# Substitutions in a minibinder against dTDP-glucose 4,6-dehydratase

The target was dTDP-glucose 4,6-dehydratase from the Terrabacteria group.

Target sequence: MLVRAWVRSFGLKATISNCSNNYGPYQHIEKFIPRQITNILSGIRPKLYGSGKNVRDWIHTNDHSRAVWTILTKGKIGETYLIGADGEKNNKEVLELILELMGQPKDAYDHVKDRPGHDLRYAIDATKLRTELGWEPKYTDFREGLKDTIKWYTEHRDWWEAEKAAVEAKYAKNGQ

Starting binder sequence: QRLVALQVSIFRPEDDYEENFDLAIEFPLEEGETEAAYERRLRRLMRRMRRALKRYFNRNYGDDDDDDDDAWTVLVEIV

Here is the predicted structure of the unmutated complex.
Amino acid sequence: MLVRAWVRSFGLKATISNCSNNYGPYQHIEKFIPRQITNILSGIRPKLYGSGKNVRDWIHTNDHSRAVWTILTKGKIGETYLIGADGEKNNKEVLELILELMGQPKDAYDHVKDRPGHDLRYAIDATKLRTELGWEPKYTDFREGLKDTIKWYTEHRDWWEAEKAAVEAKYAKNGQ
Amino acid sequence: QRLVALQVSIFRPEDDYEENFDLAIEFPLEEGETEAAYERRLRRLMRRMRRALKRYFNRNYGDDDDDDDDAWTVLVEIV
């Protein structure tokens, strides 16, 4: 509801969908997964905020793009379609898997205290997208999708390396 | 009629928070507009959206801690 009203304040007619956390190529290096990967590639220990036990749904960027295309071509104007892939993992599990896949010790990361904050999470149920529009995720093996993601960042340093120092300097100011 | 899909991401890592939503907007080419001019106009809208959202989140969900007043990151990207 808030998002729809906000979009209208820009004079836009829009179909709106909420989606899960994206992973895969071209994800901004401040996001959780790419930050951990690029830290390891840069000789910086990854950071885990708090206990890392909060569960998130992870969707591969290719699945996300296909879902958006499906909504654009088959969706009903004025309907909301949630995009998710049943890829629930907590951040600790994700980080430990990244460390394993990159040949690092399972505990080779720093604990950082999280800050108190407002929880703005929404529940994601993609039943409408799947049943009404026939979309299904293709990246159903998170480990394999994560391997591909690690490979992408390893092979595309020129896409992210120039900004990495500034990004990490921003977090270092706050002990993060 | 031309449709553009934008993804909006709002995140703050210290809260383990990330919100993503997609907008499929009608953003037609104006009469006589070149593709270059269209892209500039679209990017201008995207910057306005990013700045307005960042201001909203910093104002309404900013940390009460005196040490930090700019923790939210907002991205607006073409899908």

All structures and binding outcomes here were predicted by computation, and none was measured in an assay.

## 1. Leucine 53 to phenylalanine

Binder leucine 53, a helical residue resting against target Trp6, was changed to phenylalanine. The substitution was predicted to be neutral, and the starting sequence remained the working design. Phe53 still met Trp6, which gained contact with binder Ala52 and Tyr56 but lost Met49. The larger ring apparently redistributed the packing without improving it.

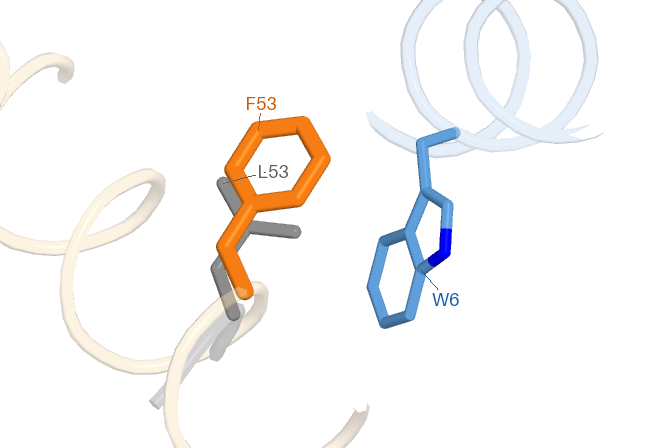
Leucine 53 to phenylalanine, with the old side chain in gray, the new one in orange and target Trp6 in blue. These views use one predicted model apiece and draw its polar contacts as dashes; only those that persist from model to model count as bonds in the text.

## 2. Aspartate 22 to glutamine and aspartate 68 to glutamate

Binder Asp22, in the second strand, paired backbones with target Ser17, hydrogen-bonded to Ser17 and His64, and touched Val68. Binder Asp68 only grazed target Asn174 from a loop. Changing them to glutamine and glutamate, respectively, was predicted to impair binding, and neither was kept. No reliable pose emerged, and the two effects could not be separated.

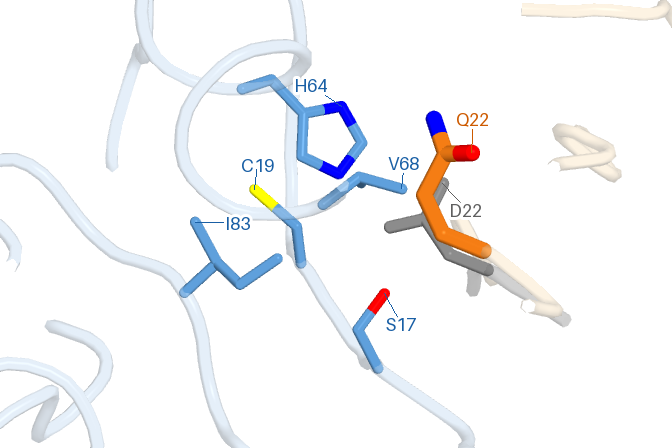
Aspartate 22 to glutamine, with target Ser17, His64 and Val68.

## 3. Leucine 75 to aspartate

In the binder's third strand, leucine 75 lay against target His28 and was changed to aspartate. Predicted binding was stronger, and this candidate became the working design. Asp75 retained the contact, while binder Phe11 also reached His28 and binder Val79 reached target Ser65. A carboxylate may have suited the polar histidine better than a hydrocarbon did.

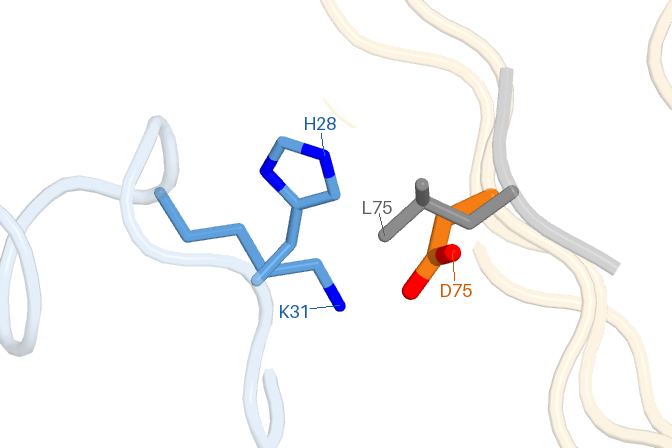
Leucine 75 to aspartate, with target His28 and Lys31.

## 4. Aspartate 16 to tyrosine

Binder loop residue Asp16 hydrogen-bonded to target Asn54 and Asn91, and held Arg56 through a salt bridge and a backbone hydrogen bond. Tyrosine here was expected to hurt binding and was not adopted. The candidate could not be placed with confidence, but losing the charge that paired with Arg56 was a plausible cause.

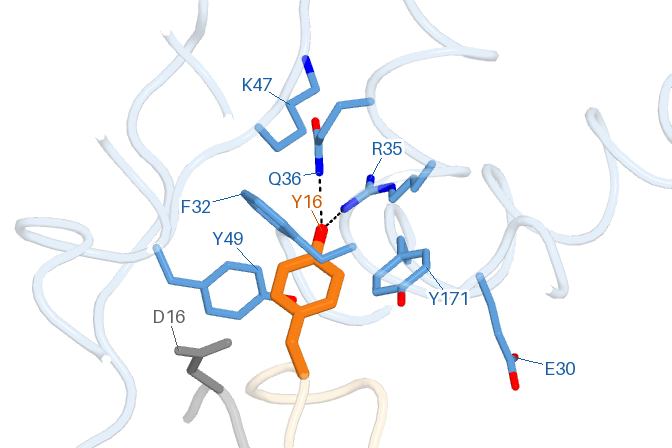
Aspartate 16 to tyrosine, with target Phe32, Arg35, Gln36 and Tyr49.

## 5. Glutamate 19 to arginine

Glutamate 19, in the binder's second strand, had no steady target partner and was changed to arginine. This was predicted to stabilize the complex and was carried forward. Arg19 formed a salt bridge with target Asp119 and leaned on Tyr122. The long, positive side chain probably helped by recruiting an idle position to the interface.

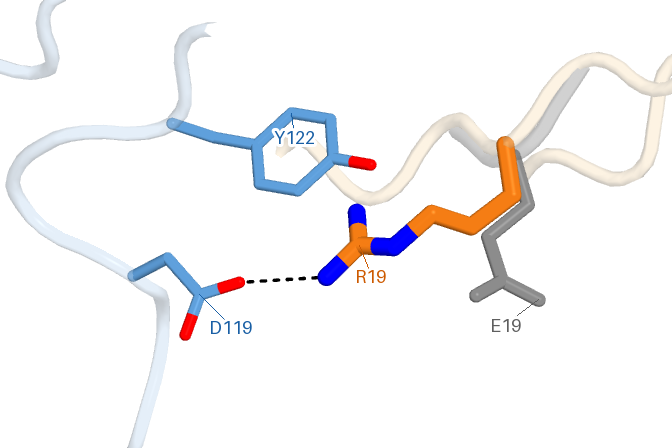
Glutamate 19 to arginine, with target Asp119 and Tyr122.

## 6. Glutamate 14 to aspartate

Binder loop residue Glu14 touched target Tyr49 and engaged Arg115 through packing, a salt bridge and a hydrogen bond between backbones. Shortening it to aspartate was predicted to be strongly deleterious, so the working design stood. Asp14 kept the salt bridge but lost the backbone bond, and binder Asp15 lost contact with Arg115. In this sequence context, the shorter side chain may have displaced the loop.

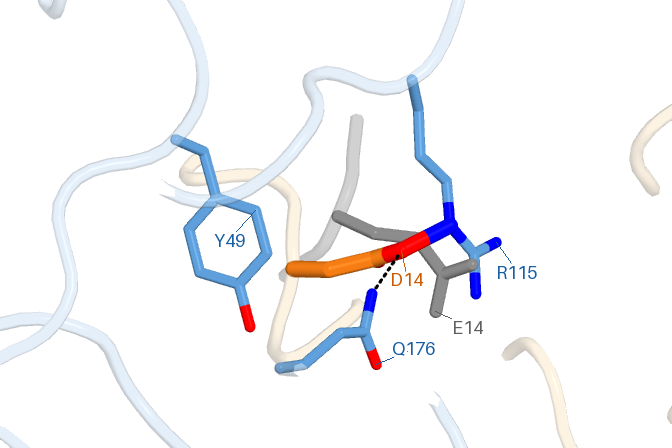
Glutamate 14 to aspartate, with target Tyr49, Arg115 and Gln176.

## 7. Glutamate 14 to aspartate and aspartate 16 to tyrosine

This candidate placed aspartate at binder Glu14, which contacted target Tyr49 and Arg115, and tyrosine at binder Asp16, which bonded to target Asn54, Arg56 and Asn91. Predicted binding was much weaker, and the pair was discarded. Asp14 again lacked the backbone bond. Tyr16 turned to target Phe32 and Tyr49 and hydrogen-bonded to Arg35, Gln36 and the Lys47 backbone, apparently without making up for the losses.

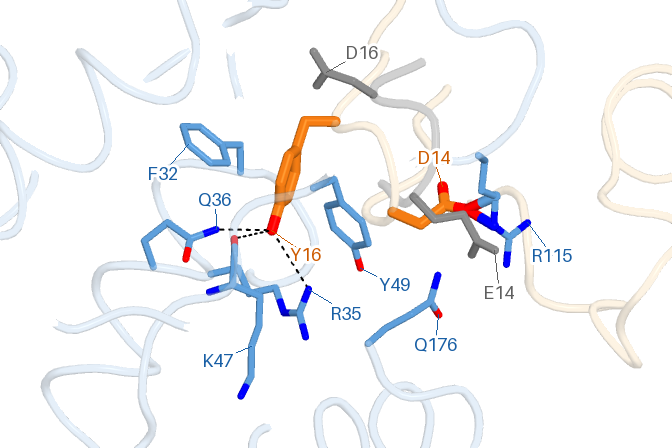
Glutamate 14 to aspartate and aspartate 16 to tyrosine, with target Phe32, Arg35, Tyr49 and Arg115.

## 8. Leucine 53 to glutamate

Binder leucine 53, packed against target Trp6, was changed to glutamate. The substitution was predicted to destabilize the complex greatly and was dropped. Glu53 touched target Leu2 and hydrogen-bonded to Trp6, but binder Gln7 and Ser9 lost their bonds to target His64 and Lys31. Since phenylalanine had been tolerated, the likely cost was placing a charge against a hydrophobic surface.

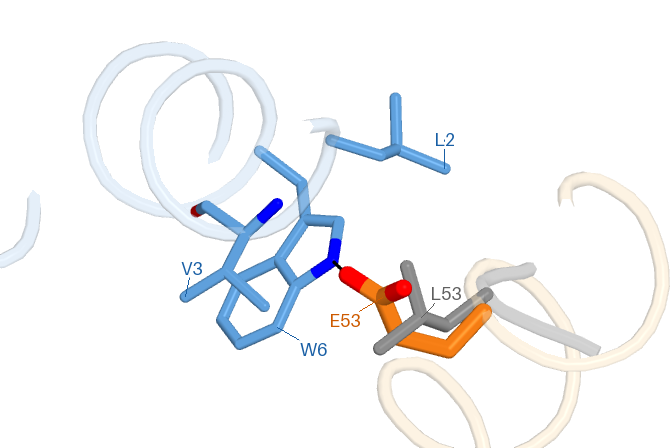
Leucine 53 to glutamate, with target Leu2, Val3 and Trp6 and the old binder superimposed on the new pose.

## 9. Aspartate 66 to valine

Aspartate 66, in the binder's aspartate-rich loop, formed a salt bridge with target Arg115 and was changed to valine. This was expected to hurt binding severely and was not retained. Val66 scarcely reached Arg115, and binder Glu14 lost its backbone bond to that residue. Negative charge here probably helped hold the arginine against the binder.

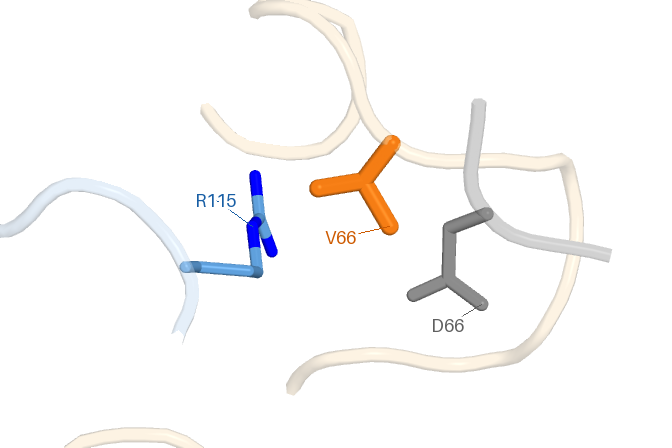
Aspartate 66 to valine, with target Arg115 and the old binder superimposed on the new pose.

## 10. Aspartate 16 to tyrosine

With binder Arg19 now present, aspartate 16 to tyrosine was tested alone again, removing the partner of target Asn54, Arg56 and Asn91. It was predicted to impair binding markedly, leaving the working design unchanged. The pose was too uncertain to interpret, although the result again suggested a need for the carboxylate.

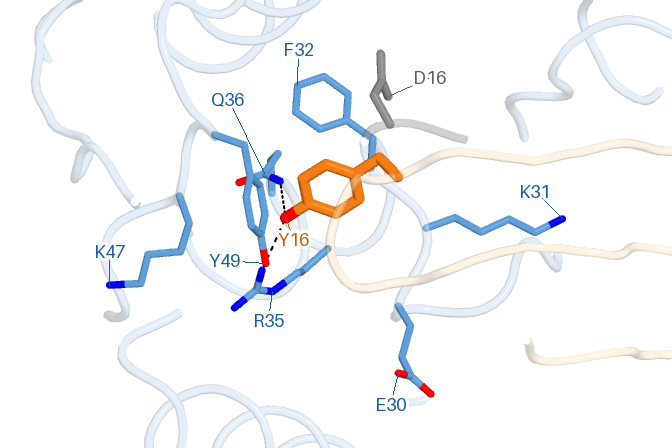
Aspartate 16 to tyrosine, with target Phe32, Arg35, Lys47 and Tyr49.

## 11. Alanine 5 to proline and aspartate 16 to tyrosine

Proline replaced binder Ala5, a first-strand residue that brushed target Val68 and Leu72, while tyrosine replaced binder Asp16 at target Asn54, Arg56 and Asn91. Together they were predicted to be highly deleterious, and the candidate was set aside. No dependable pose was obtained. Tyr16 alone had fared similarly, so little could be inferred about the proline.

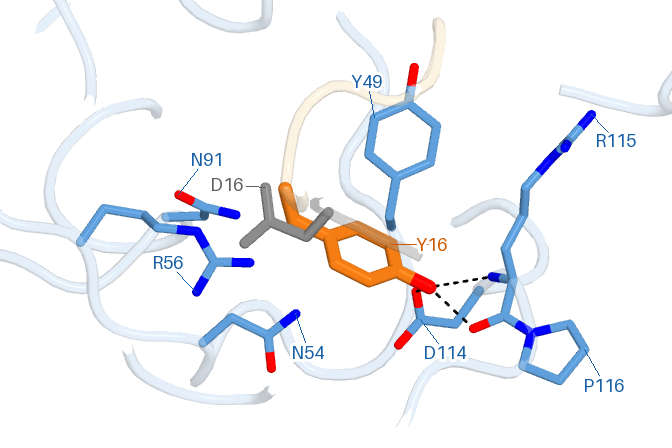
Aspartate 16 to tyrosine, with target Asn54, Arg56, Asn91 and Arg115.

## 12. Alanine 52 to threonine

Alanine 52, on the binder helix, sat against target Phe10 and was changed to threonine. Predicted binding was far weaker, and alanine stayed. Thr52 still touched Phe10, but binder Arg12, Glu14 and Asp15 each lost an interaction with target Arg115. A β-branched residue is less suited to a helix and may have shifted the binder, though the local contacts did not explain the result.

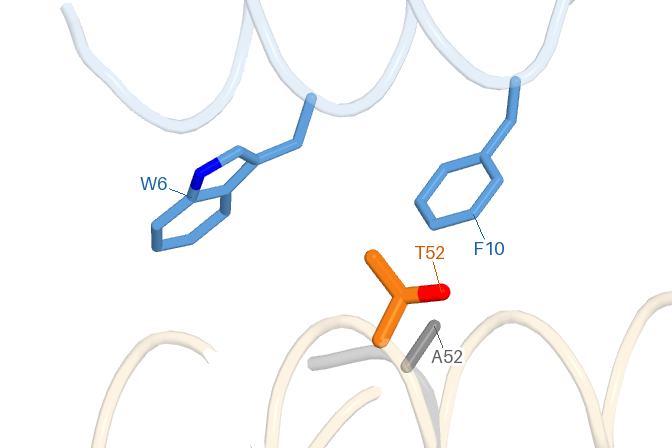
Alanine 52 to threonine, with target Trp6 and Phe10.

## 13. Glutamate 14 to aspartate and alanine 52 to threonine

Binder Glu14, beside target Tyr49 and Arg115, became aspartate, and binder Ala52, against target Phe10, became threonine. The combination was predicted to destabilize the complex substantially and was rejected. Asp14 gained a hydrogen bond to target Gln176 but lost its backbone bond to Arg115, and binder Asp16 lost hydrogen bonds to target Asn54 and Arg56. Neither substitution appeared to offset the other.

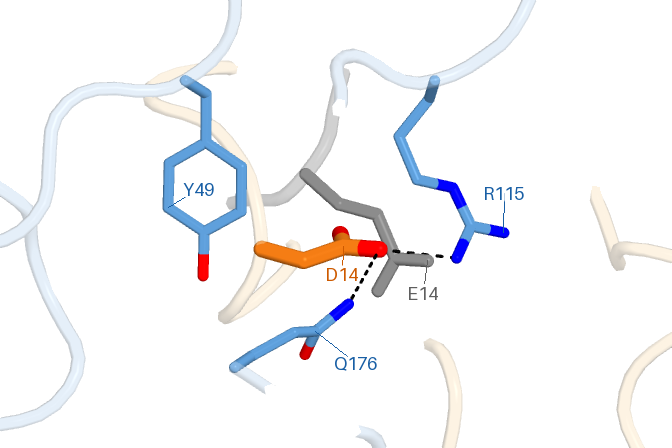
Glutamate 14 to aspartate, with target Tyr49, Arg115 and Gln176.

## 14. Methionine 49 to asparagine

Methionine 49, on the binder helix, contacted target Trp6 and Phe10 and was changed to asparagine. This was expected to hurt binding considerably, and methionine was kept. Asn49 touched both rings, but a short polar amide was probably a poor match for them. Binder residues 12, 14 and 15 also lost interactions with target Arg115.

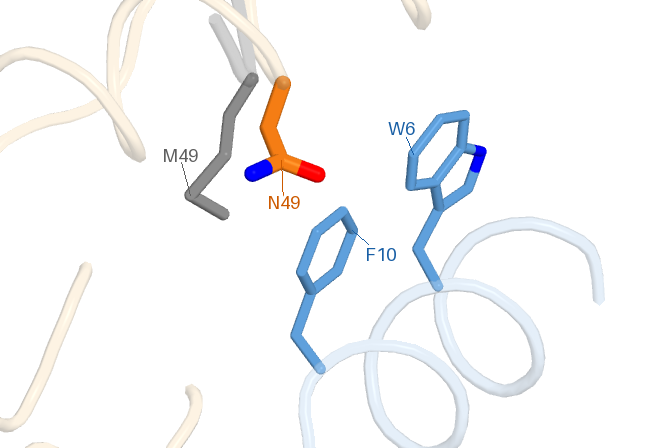
Methionine 49 to asparagine, with target Trp6 and Phe10.

## 15. Threonine 73 to tyrosine

Threonine 73, in the binder's third strand, hydrogen-bonded to target Glu30 and was changed to tyrosine. The substitution was predicted to impair binding sharply and was not carried forward. Tyr73 bonded to both Glu30 and target Lys170, yet binder residues 12, 14 and 15 again lost interactions with target Arg115. Accommodating the ring may have cost more elsewhere than it gained locally.

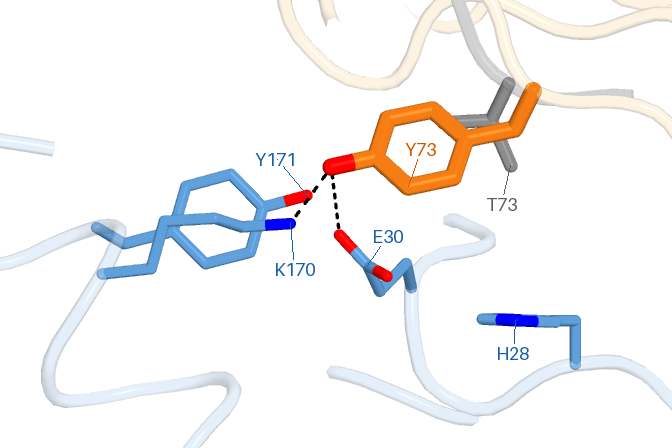
Threonine 73 to tyrosine, with target His28, Glu30, Lys170 and Tyr171.

## 16. Glutamate 14 to aspartate and aspartate 15 to isoleucine

Binder Glu14, which engaged target Tyr49 and Arg115, became aspartate, and its neighbor Asp15, which lay against Arg115, became isoleucine. The pair was predicted to be beneficial, and both entered the working design. Ile15 packed against target Arg115 and His118, while Asp14 kept the backbone bond to Arg115 without the salt bridge. Because Asp14 alone had been unfavorable on the same background, isoleucine probably made the difference, perhaps by seating the loop with its nonpolar bulk.

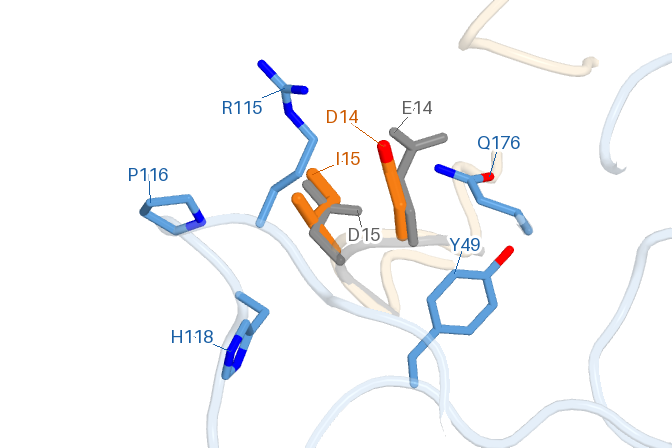
Glutamate 14 to aspartate and aspartate 15 to isoleucine, with target Tyr49, Arg115 and His118.

## 17. Aspartate 16 to tyrosine

In the revised binder loop, aspartate 16 still bonded to target Asn54, Arg56 and Asn91, and was changed to tyrosine. Predicted binding was much weaker, so aspartate remained. Tyr16 packed broadly, including against target Phe32 and Tyr49, but gave up the salt bridge and the hydrogen bonds to the asparagines. Added packing seemed unable to replace that polar network.

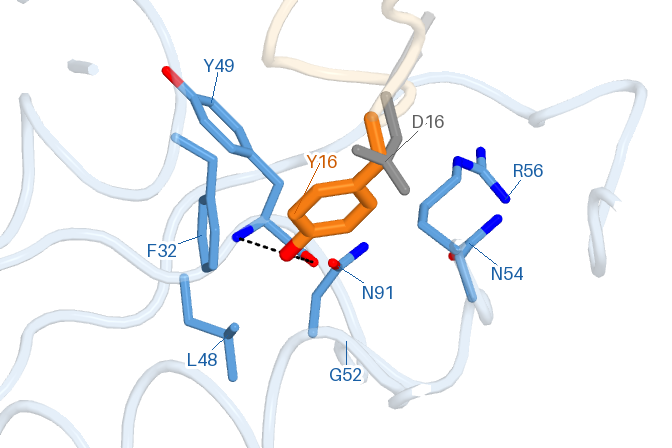
Aspartate 16 to tyrosine, with target Phe32, Tyr49, Asn54, Arg56 and Asn91.

## 18. Alanine 5 to proline

Binder alanine 5, in marginal contact with target Val68 and Leu72, was changed to proline on its own. This was predicted to improve binding and was adopted. Pro5 nestled against target Val68, Trp69 and Leu72, probably filling hydrophobic space that a methyl group left open. This suggested that Tyr16 had been the liability in candidate 11.

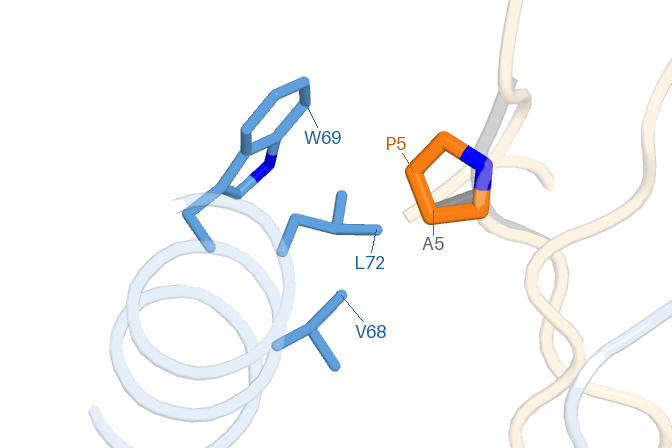
Alanine 5 to proline, with target Val68, Trp69 and Leu72.

## The resulting design and the target's preferences

Candidate 18 was the best overall, with predicted binding far stronger than at the start and a confidently modelled interface. It carried Pro5, Asp14, Ile15, Arg19 and Asp75.

Final binder sequence: QRLVPLQVSIFRPDIDYERNFDLAIEFPLEEGETEAAYERRLRRLMRRMRRALKRYFNRNYGDDDDDDDDAWTVDVEIV

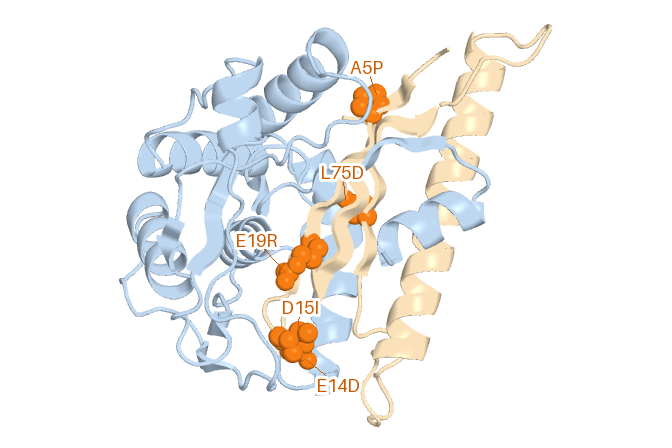
The final complex, with the target in pale blue, the binder in pale orange and the substituted side chains as orange spheres.

The predictions favored a binder whose second strand paired, through residues 20, 22, 24 and 26, with the backbone of target Cys19, Ser17, Thr15 and Lys13. Around it they favored complementary charges: binder Asp16 at target Arg56, binder Arg19 at target Asp119, and acidic loop residues around target Arg115. Binder Asp14, which formed a salt bridge with Arg115 in the final model, was favored only alongside Ile15. Aspartate was preferred to leucine at binder position 75, beside target His28.

Nonpolar binder side chains were favored on the target's hydrophobic helical surfaces: Pro5 against target Val68, Trp69 and Leu72, and binder Met49, a small Ala52 and leucine or phenylalanine at 53 against target Trp6 and Phe10. The predictions disfavored polar replacements on that binder helix, loss of the acid at binder position 66, and tyrosine at binder positions 16 or 73, even where the ring added contacts.